# Substitutions in a nanobody modelled against a DUF721 protein

The target was a DUF721 domain-containing protein from Candidatus Terrybacteria.

Target sequence: MGFLHLKQIIERERDAHPALREVGKIDGLRQAWETRGIALIPAPLQAHARSTVRLEAFRRECVVLRTEDASTAALLMMVRRDLLEVFRGHCPELSVRDVVIRHS

Starting nanobody, numbered sequentially along the chain: QVQLQESGGGLVQAGGSLRLSCAASGSISRILLMGWYRQAPGKEREFVAGITSVGIKFYADSVKGRFTISRDNDTVYLQMNSLKPEDTAVYYCAAELRRRSVYAPQPTYWGQGTQVTVSS

This is the structural model for those sequences.
């Protein structure tokens, strides 16, 4: 059984389990953040954002991004509408409603 | 669509100060970050300091505590204190604009550069 066949089996089991379906949703959103979402941050600040921002959760159709850095949180707020467009475009099946920025 | 007019460079002794100015005109409502980069001979251009459209300021570690960025309307200033010979470079004003769509390239506009020379 090849790698692609095993991958299909894993995905089917994931889709059949509520908890595993939630993990699959978060993985897609993290990929969107890591590829297109970070690119919305001004270029000199992207490396810092990559290391300090975490996609914490997807709940009630909201993507939750967390950072301990207040300046980074403010940057995320500045591009929140564009972040929402990124998540909606990358994961349209999730019907993302909003992006929530949490600063701890 | 954004024009940047720089001023304020020059020659100064180590320990001295300079103030750079950058006036932005054109389609300035979309500016997300405005600030300064520098490039010394034989080195890559590096970020120095920036200020966002909402006033959040950022500094490279090498200049923290010595340089201060500020904004008055469409003009950004870089106050450079306690200058060192390693601060010698061409300083470029830059403006990064919010993308028109998340799939479009990020627009970045550059000034022509102003020489800062710090003698020991």
């Amino acid at each position: 059984m090849g790698f692609l066949h095993l991958k299909q089996i894993i995905e089917r089991e994931r889709d059949a389990h509520p908890a595993l379906r939630e993990v699959g949703k978060i993985d897609g959103l993290r990929q969107a953040w890591e590829t297109r979402g970070i690119a919305l941050i001004p270029a000199p600040l992207q490396a810092h954002a990559r290391s300090t921002v975490r996609l914490e959760a997807f709940r009630r159709e909201c993507v939750v991004l967390r950072t301990e850095d207040a300046s980074t949180a403010a940057l995320l707020m500045m591009v929140r509408r564009d972040l929402l467009e990124v998540f909606r475009g990358h994961c349209p099946e999730l019907s993302v409603r909003d992006v929530v920025i949490r600063h701890s | 669509q954004v024009q940047l007019q720089e001023s304020g460079g020059g020659l100064v002794q180590a320990g001295g100060s300079l103030r750079l100015s950058c006036a932005a005109s054109g389609s300035i409502s979309r500016i997300l970050l405005m600030g300064w980069y520098r490039q010394a001979p034989g080195k890559e251009r590096e970020f120095v300091a920036g200020i966002t459209s909402v006033g959040i300021k950022f500094y490279a570690d090498s200049v923290k505590g010595r340089f201060t960025i500020s904004r008055d309307n469409d003009t950004v200033y870089l106050q450079m204190n306690s200058l060192k010979p390693e601060d010698t470079a061409v300083y470029y004003c830059a403006a990064e604009l919010r993308r028109r769509s998340v799939y479009a390239p990020q627009p970045t506009y550059w000034g022509q550069g102003t020489q800062v020379t710090v003698s020991s």

All structures and binding effects were computed, and none was measured experimentally.

## Contacts across the three CDR loops

For the p.Leu32Val mutant, predicted affinity fell relative to the starting design. Leu32, in the binder's CDR1, had rested against target Pro42 and Met78. The mutant could not be placed reliably on the target, but the shorter valine may have reached these nonpolar side chains less well.

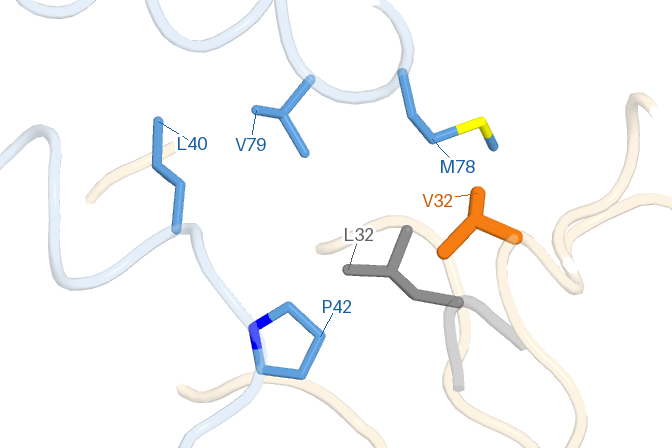
Binder p.Leu32Val near target Leu40, Pro42, Met78 and Val79, with the old side chain gray, the new one orange and target residues blue. Dashes in these pictures mark polar contacts in a single prediction; the text follows the consensus of the predictions, so the two can differ.

Adding p.Tyr103Leu to the starting design was expected to weaken binding. The CDR3 tyrosine had lain against target Arg36. No dependable model of the leucine complex emerged, so the cause remained unclear.

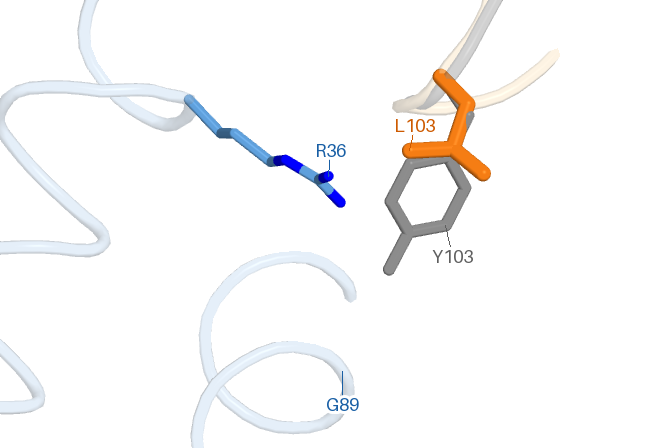
Binder p.Tyr103Leu with target Arg36 and Gly89.

The mutant p.Thr52Ile + p.Phe58Met was predicted to be affinity-lowering. In CDR2, Thr52 had contacted target Met78, and Phe58 had covered target Leu45 and Ser71. The mutant's position on the target was uncertain, and the added bulk at 52 could not be separated from the loss of the ring at 58.

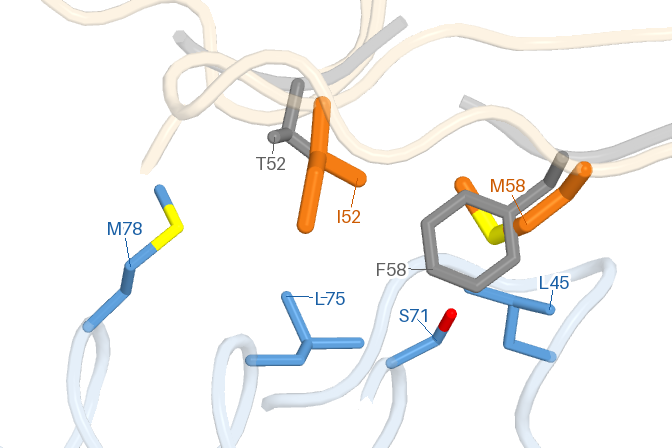
Binder p.Thr52Ile + p.Phe58Met with target Leu45, Ser71, Leu75 and Met78.

With p.Val54Ala, modelled binding improved. The CDR2 valine had pressed against target Met78, whereas alanine only grazed it. Reduced contact did not itself explain the gain, although a smaller residue may have let the loop settle more comfortably. This mutant became the working design.

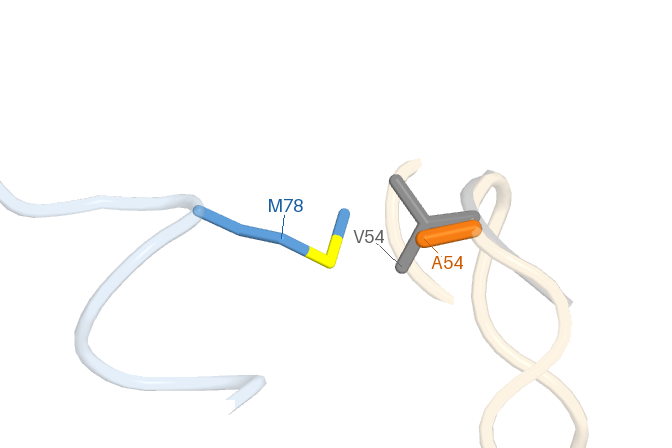
Binder p.Val54Ala beside target Met78.

With p.Glu96His + p.Val102Pro, both in CDR3, the binder likely ranked above the working design. Glu96 had contacted target Pro42 and Ala43 and hydrogen-bonded to the Ala43 backbone; histidine instead lay against target Pro42 and Pro44, whose rings suit a flat side chain. Val102 had touched target Leu40, Asp82, Glu85 and Val86, of which proline kept the last two, perhaps while stiffening the loop.

Elsewhere, binder Gln106 gained a hydrogen bond to the target Ala43 backbone. Binder Ala54 and Arg99 gained packing with target Met78 and Ala39, respectively, while binder Leu33 lost target Pro44. Neither substitution could be credited alone, and both were carried forward.

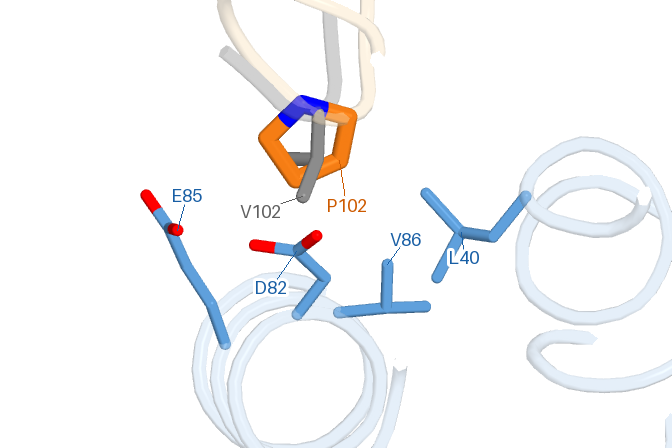
Binder p.Val102Pro with target Leu40, Asp82, Glu85 and Val86.

For p.Leu32Ser + p.Pro102Leu, computed affinity fell sharply. In the working design, Leu32 had met target Pro42, Met78 and Val79, and Pro102 had met target Glu85 and Val86. The mutant gave no trustworthy binding geometry. A small polar serine probably suited the nonpolar patch poorly, though replacing the proline may also have contributed.

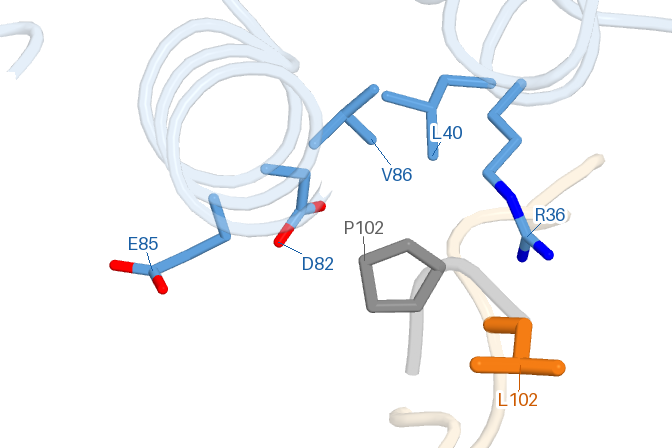
Binder p.Pro102Leu with target Arg36, Leu40, Asp82, Glu85 and Val86.

## CDR2 at the Ser71 helix, with accompanying loop positions

Adding p.Ile56Val was predicted to make essentially no difference to binding. Valine preserved the contacts that this CDR2 residue made with target Ser71 and Ala74, suggesting that isoleucine's extra carbon was dispensable. Binder Gln106 lost its hydrogen bond to the target Ala43 backbone. The working design kept isoleucine.

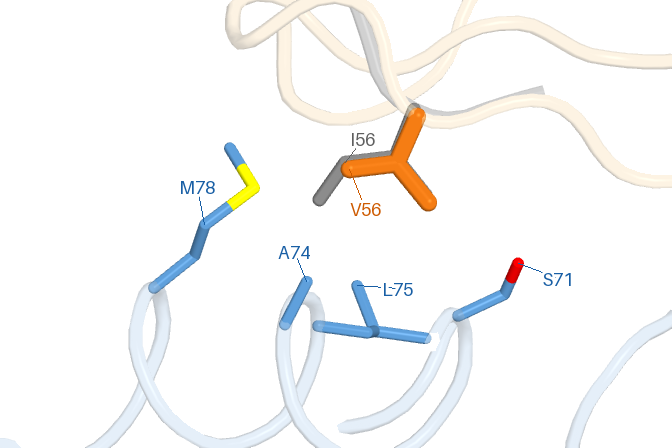
Binder p.Ile56Val with target Ser71, Ala74, Leu75 and Met78.

The mutant p.Leu32Lys + p.Phe58Leu was computed to be strongly affinity-lowering. Leu32 had occupied the patch formed by target Pro42, Met78 and Val79, and Phe58 had spanned target Leu45, Ser71 and Leu75. No reliable complex was obtained. Placing a charge among nonpolar residues and removing a broad aromatic ring were both plausible causes.

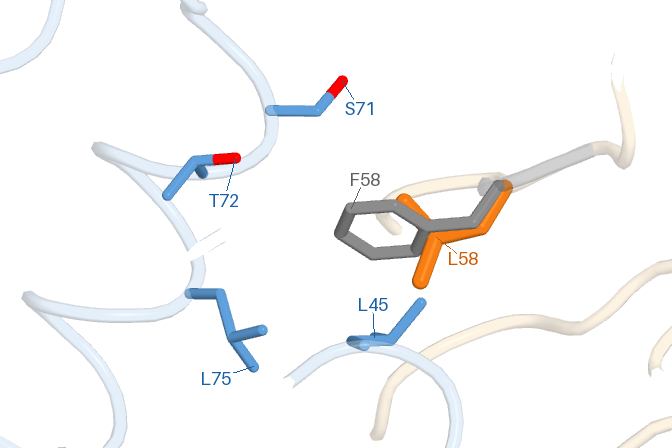
Binder p.Phe58Leu, laid onto the earlier design's pose, with target Leu45, Ser71, Thr72 and Leu75.

Predicted binding deteriorated with p.Ile56Met. Methionine touched target Ser71 and Ala74 just as isoleucine had, so the contacts did not account for the decline. A long, flexible chain may have fitted these small residues less well than a compact, branched one.

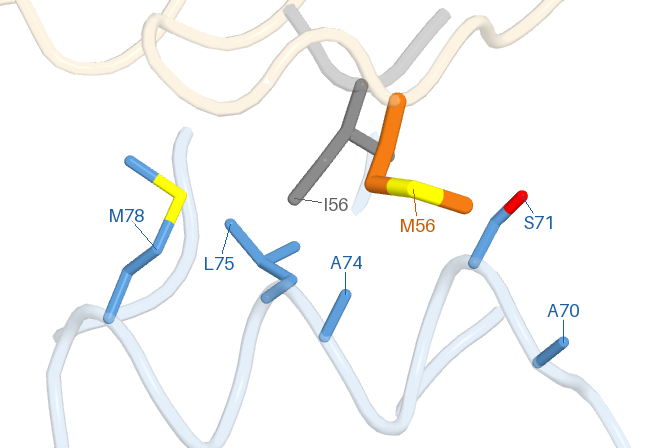
Binder p.Ile56Met with target Ala70, Ser71, Ala74, Leu75 and Met78.

With p.Ile56Val + p.Pro107Ile, the binder likely ranked above the working design. Val56 again retained target Ser71 and Ala74, and CDR3 position 107 had no persistent target contact as either proline or isoleucine. Binder Leu32 gained contact with target Leu75, and binder Gln106 gained a hydrogen bond to the target Ile41 backbone.

Because p.Ile56Val alone had been neutral in the same background, the gain pointed to p.Pro107Ile or to the pairing, possibly through a change in CDR3 shape. Both substitutions entered the working design.

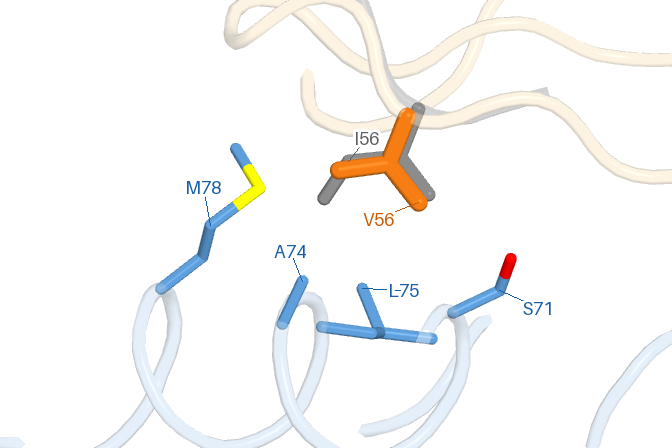
Binder p.Ile56Val with target Ser71, Ala74, Leu75 and Met78.

## CDR3 near target Arg36, and the CDR2 flank

For p.Arg99Pro + p.Tyr103Asp, predicted affinity stayed about level. Arg99, in CDR3, had contacted target Ala39 and hydrogen-bonded to its backbone; proline lacked that bond and lay against target Leu40. Asp103 replaced the tyrosine's packing on target Arg36 with a salt bridge. The gains and losses may have cancelled, and the pair was not retained.

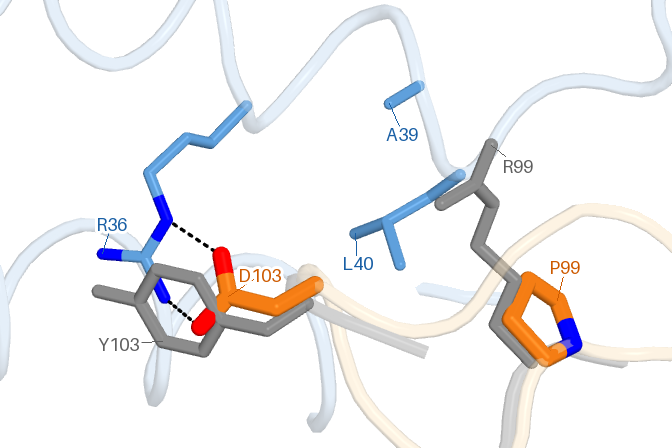
Binder p.Arg99Pro + p.Tyr103Asp with target Arg36, Ala39 and Leu40.

Adding p.Phe58Leu + p.Pro102Gly was expected to make binding much weaker. Leu58 kept target Ser71 but lost target Leu45 and Leu75, both of which phenylalanine had reached. Gly102 gave up the proline's packing with target Glu85 and Val86 and only brushed target Leu40 and Val86. Binder Leu33 also lost target Leu45. Nonpolar contact thus shrank at two sites, and glycine may have loosened CDR3, but the share of each substitution was unresolved.

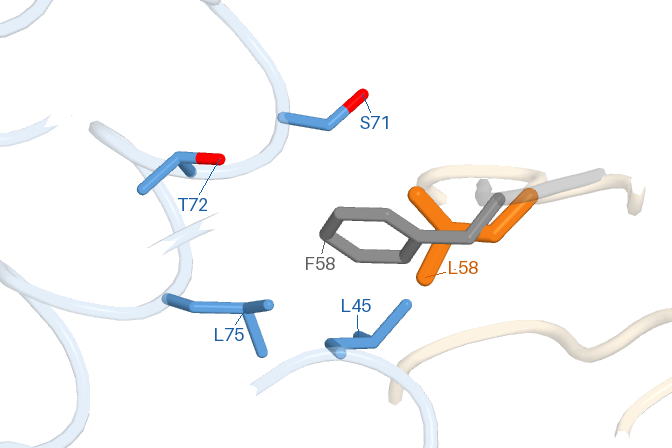
Binder p.Phe58Leu with target Leu45, Ser71, Thr72 and Leu75.

The p.Tyr103Phe mutant was predicted to be affinity-preserving. Phenylalanine lay against target Arg36 as tyrosine had, suggesting that the hydroxyl contributed little in this background. The working design was unchanged.

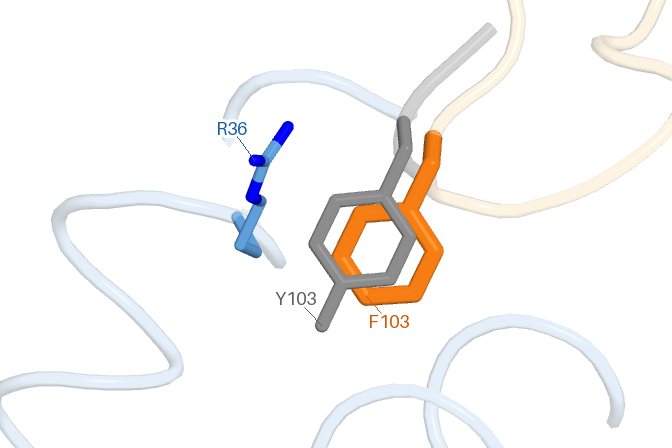
Binder p.Tyr103Phe beside target Arg36.

Modelled binding held roughly steady with p.Arg99Pro + p.Tyr103Gly. Pro99 lacked the arginine's hydrogen bond to target Ala39 and made only glancing contact with target Ala39 and Leu40. Gly103 scarcely reached target Arg36, and binder Leu32 lost target Leu75. The contacts did not explain this tolerance, which argued against a strict need for a ring at 103 despite the earlier leucine result. Neither substitution was kept.

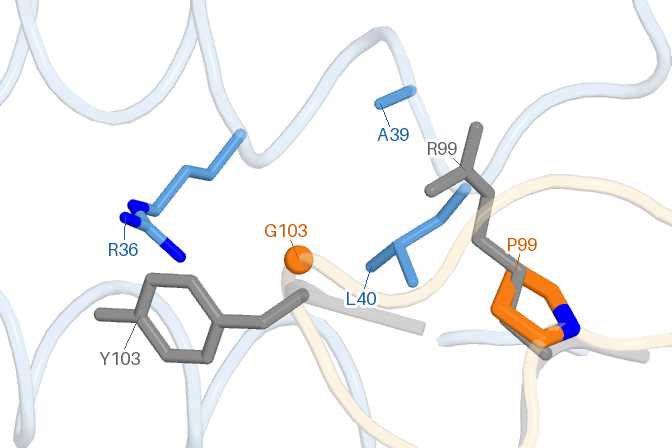
Binder p.Arg99Pro + p.Tyr103Gly with target Arg36, Ala39 and Leu40.

With p.Val56Arg, the binder likely ranked below the working design. Arginine retained the valine's contacts with target Ser71 and Ala74, and binder Phe58 additionally reached target Thr72. As with methionine, a long, flexible side chain may have suited the site poorly, here with a charge that found no partner.

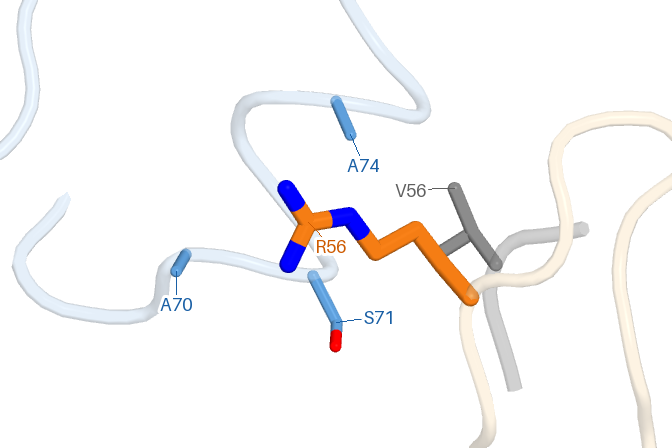
Binder p.Val56Arg with target Ala70, Ser71 and Ala74.

For p.Gln106Asp, predicted affinity rose. The CDR3 glutamine had hydrogen-bonded to the backbone of target Ile41 and Ala43, whereas the shorter aspartate only skimmed Ala43. However, binder Pro102 gained contact with target Arg36, and binder Tyr103 gained a hydrogen bond to it, while binder Arg99 lost its packing against target Ala39. The benefit may therefore have come indirectly, from CDR3 settling closer to Arg36. The substitution was retained.

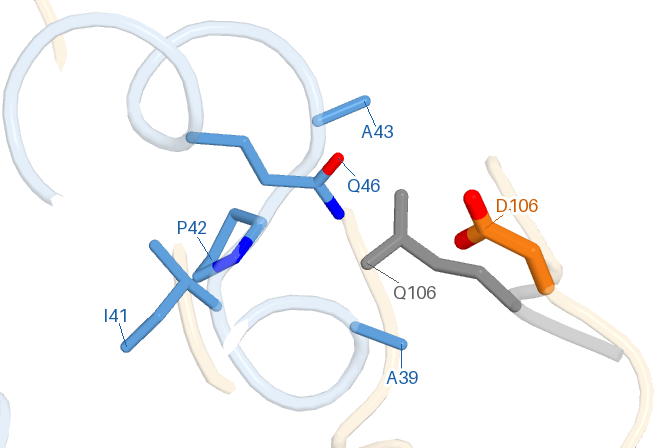
Binder p.Gln106Asp with target Ala39, Ile41, Pro42, Ala43 and Gln46.

## The complete interface

The best design carried p.Val54Ala + p.Ile56Val + p.Glu96His + p.Val102Pro + p.Gln106Asp + p.Pro107Ile. It was predicted to bind far better than the starting nanobody, and its interface was modelled with confidence.

Final sequence: QVQLQESGGGLVQAGGSLRLSCAASGSISRILLMGWYRQAPGKEREFVAGITSAGVKFYADSVKGRFTISRDNDTVYLQMNSLKPEDTAVYYCAAHLRRRSPYAPDITYWGQGTQVTVSS

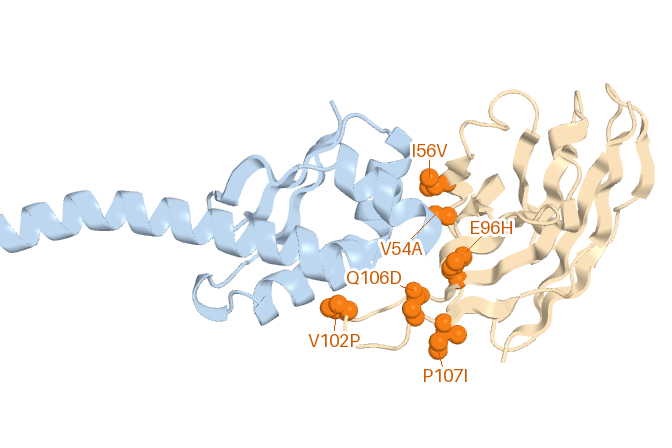
The final complex, with the target pale blue, the binder pale orange and side chains that differ from the start shown as orange spheres.

## What the predictions favored at this target

The predictions favored nonpolar coverage of target Pro42, Pro44, Leu45, Leu75 and Met78. Binder Leu32 and Phe58 appeared central: every mutant that replaced either had weaker predicted binding, although Phe58 was only ever changed alongside another residue. Binder Leu33, Thr52, His96 and the framework residues Tyr37 and Phe47 completed this surface.

Along the target helix running from Ser71 to Met78, the models preferred compact binder side chains: alanine at 54, and valine or isoleucine at 56. In CDR3 they favored His96 together with Pro102, aspartate at 106, and isoleucine at 107 as tested with Val56. Binder Arg98 formed a salt bridge with target Asp82 in the final model, but its importance was not tested. Binder positions 99 and 103 were more permissive, accepting Phe103 alone, and Asp103 or Gly103 alongside Pro99.

The predictions argued against shorter, polar or charged residues at binder position 32, loss of the ring at 58, long side chains at 56 and leucine at 103. Replacing Pro102 also looked risky, though both such mutants carried a second substitution.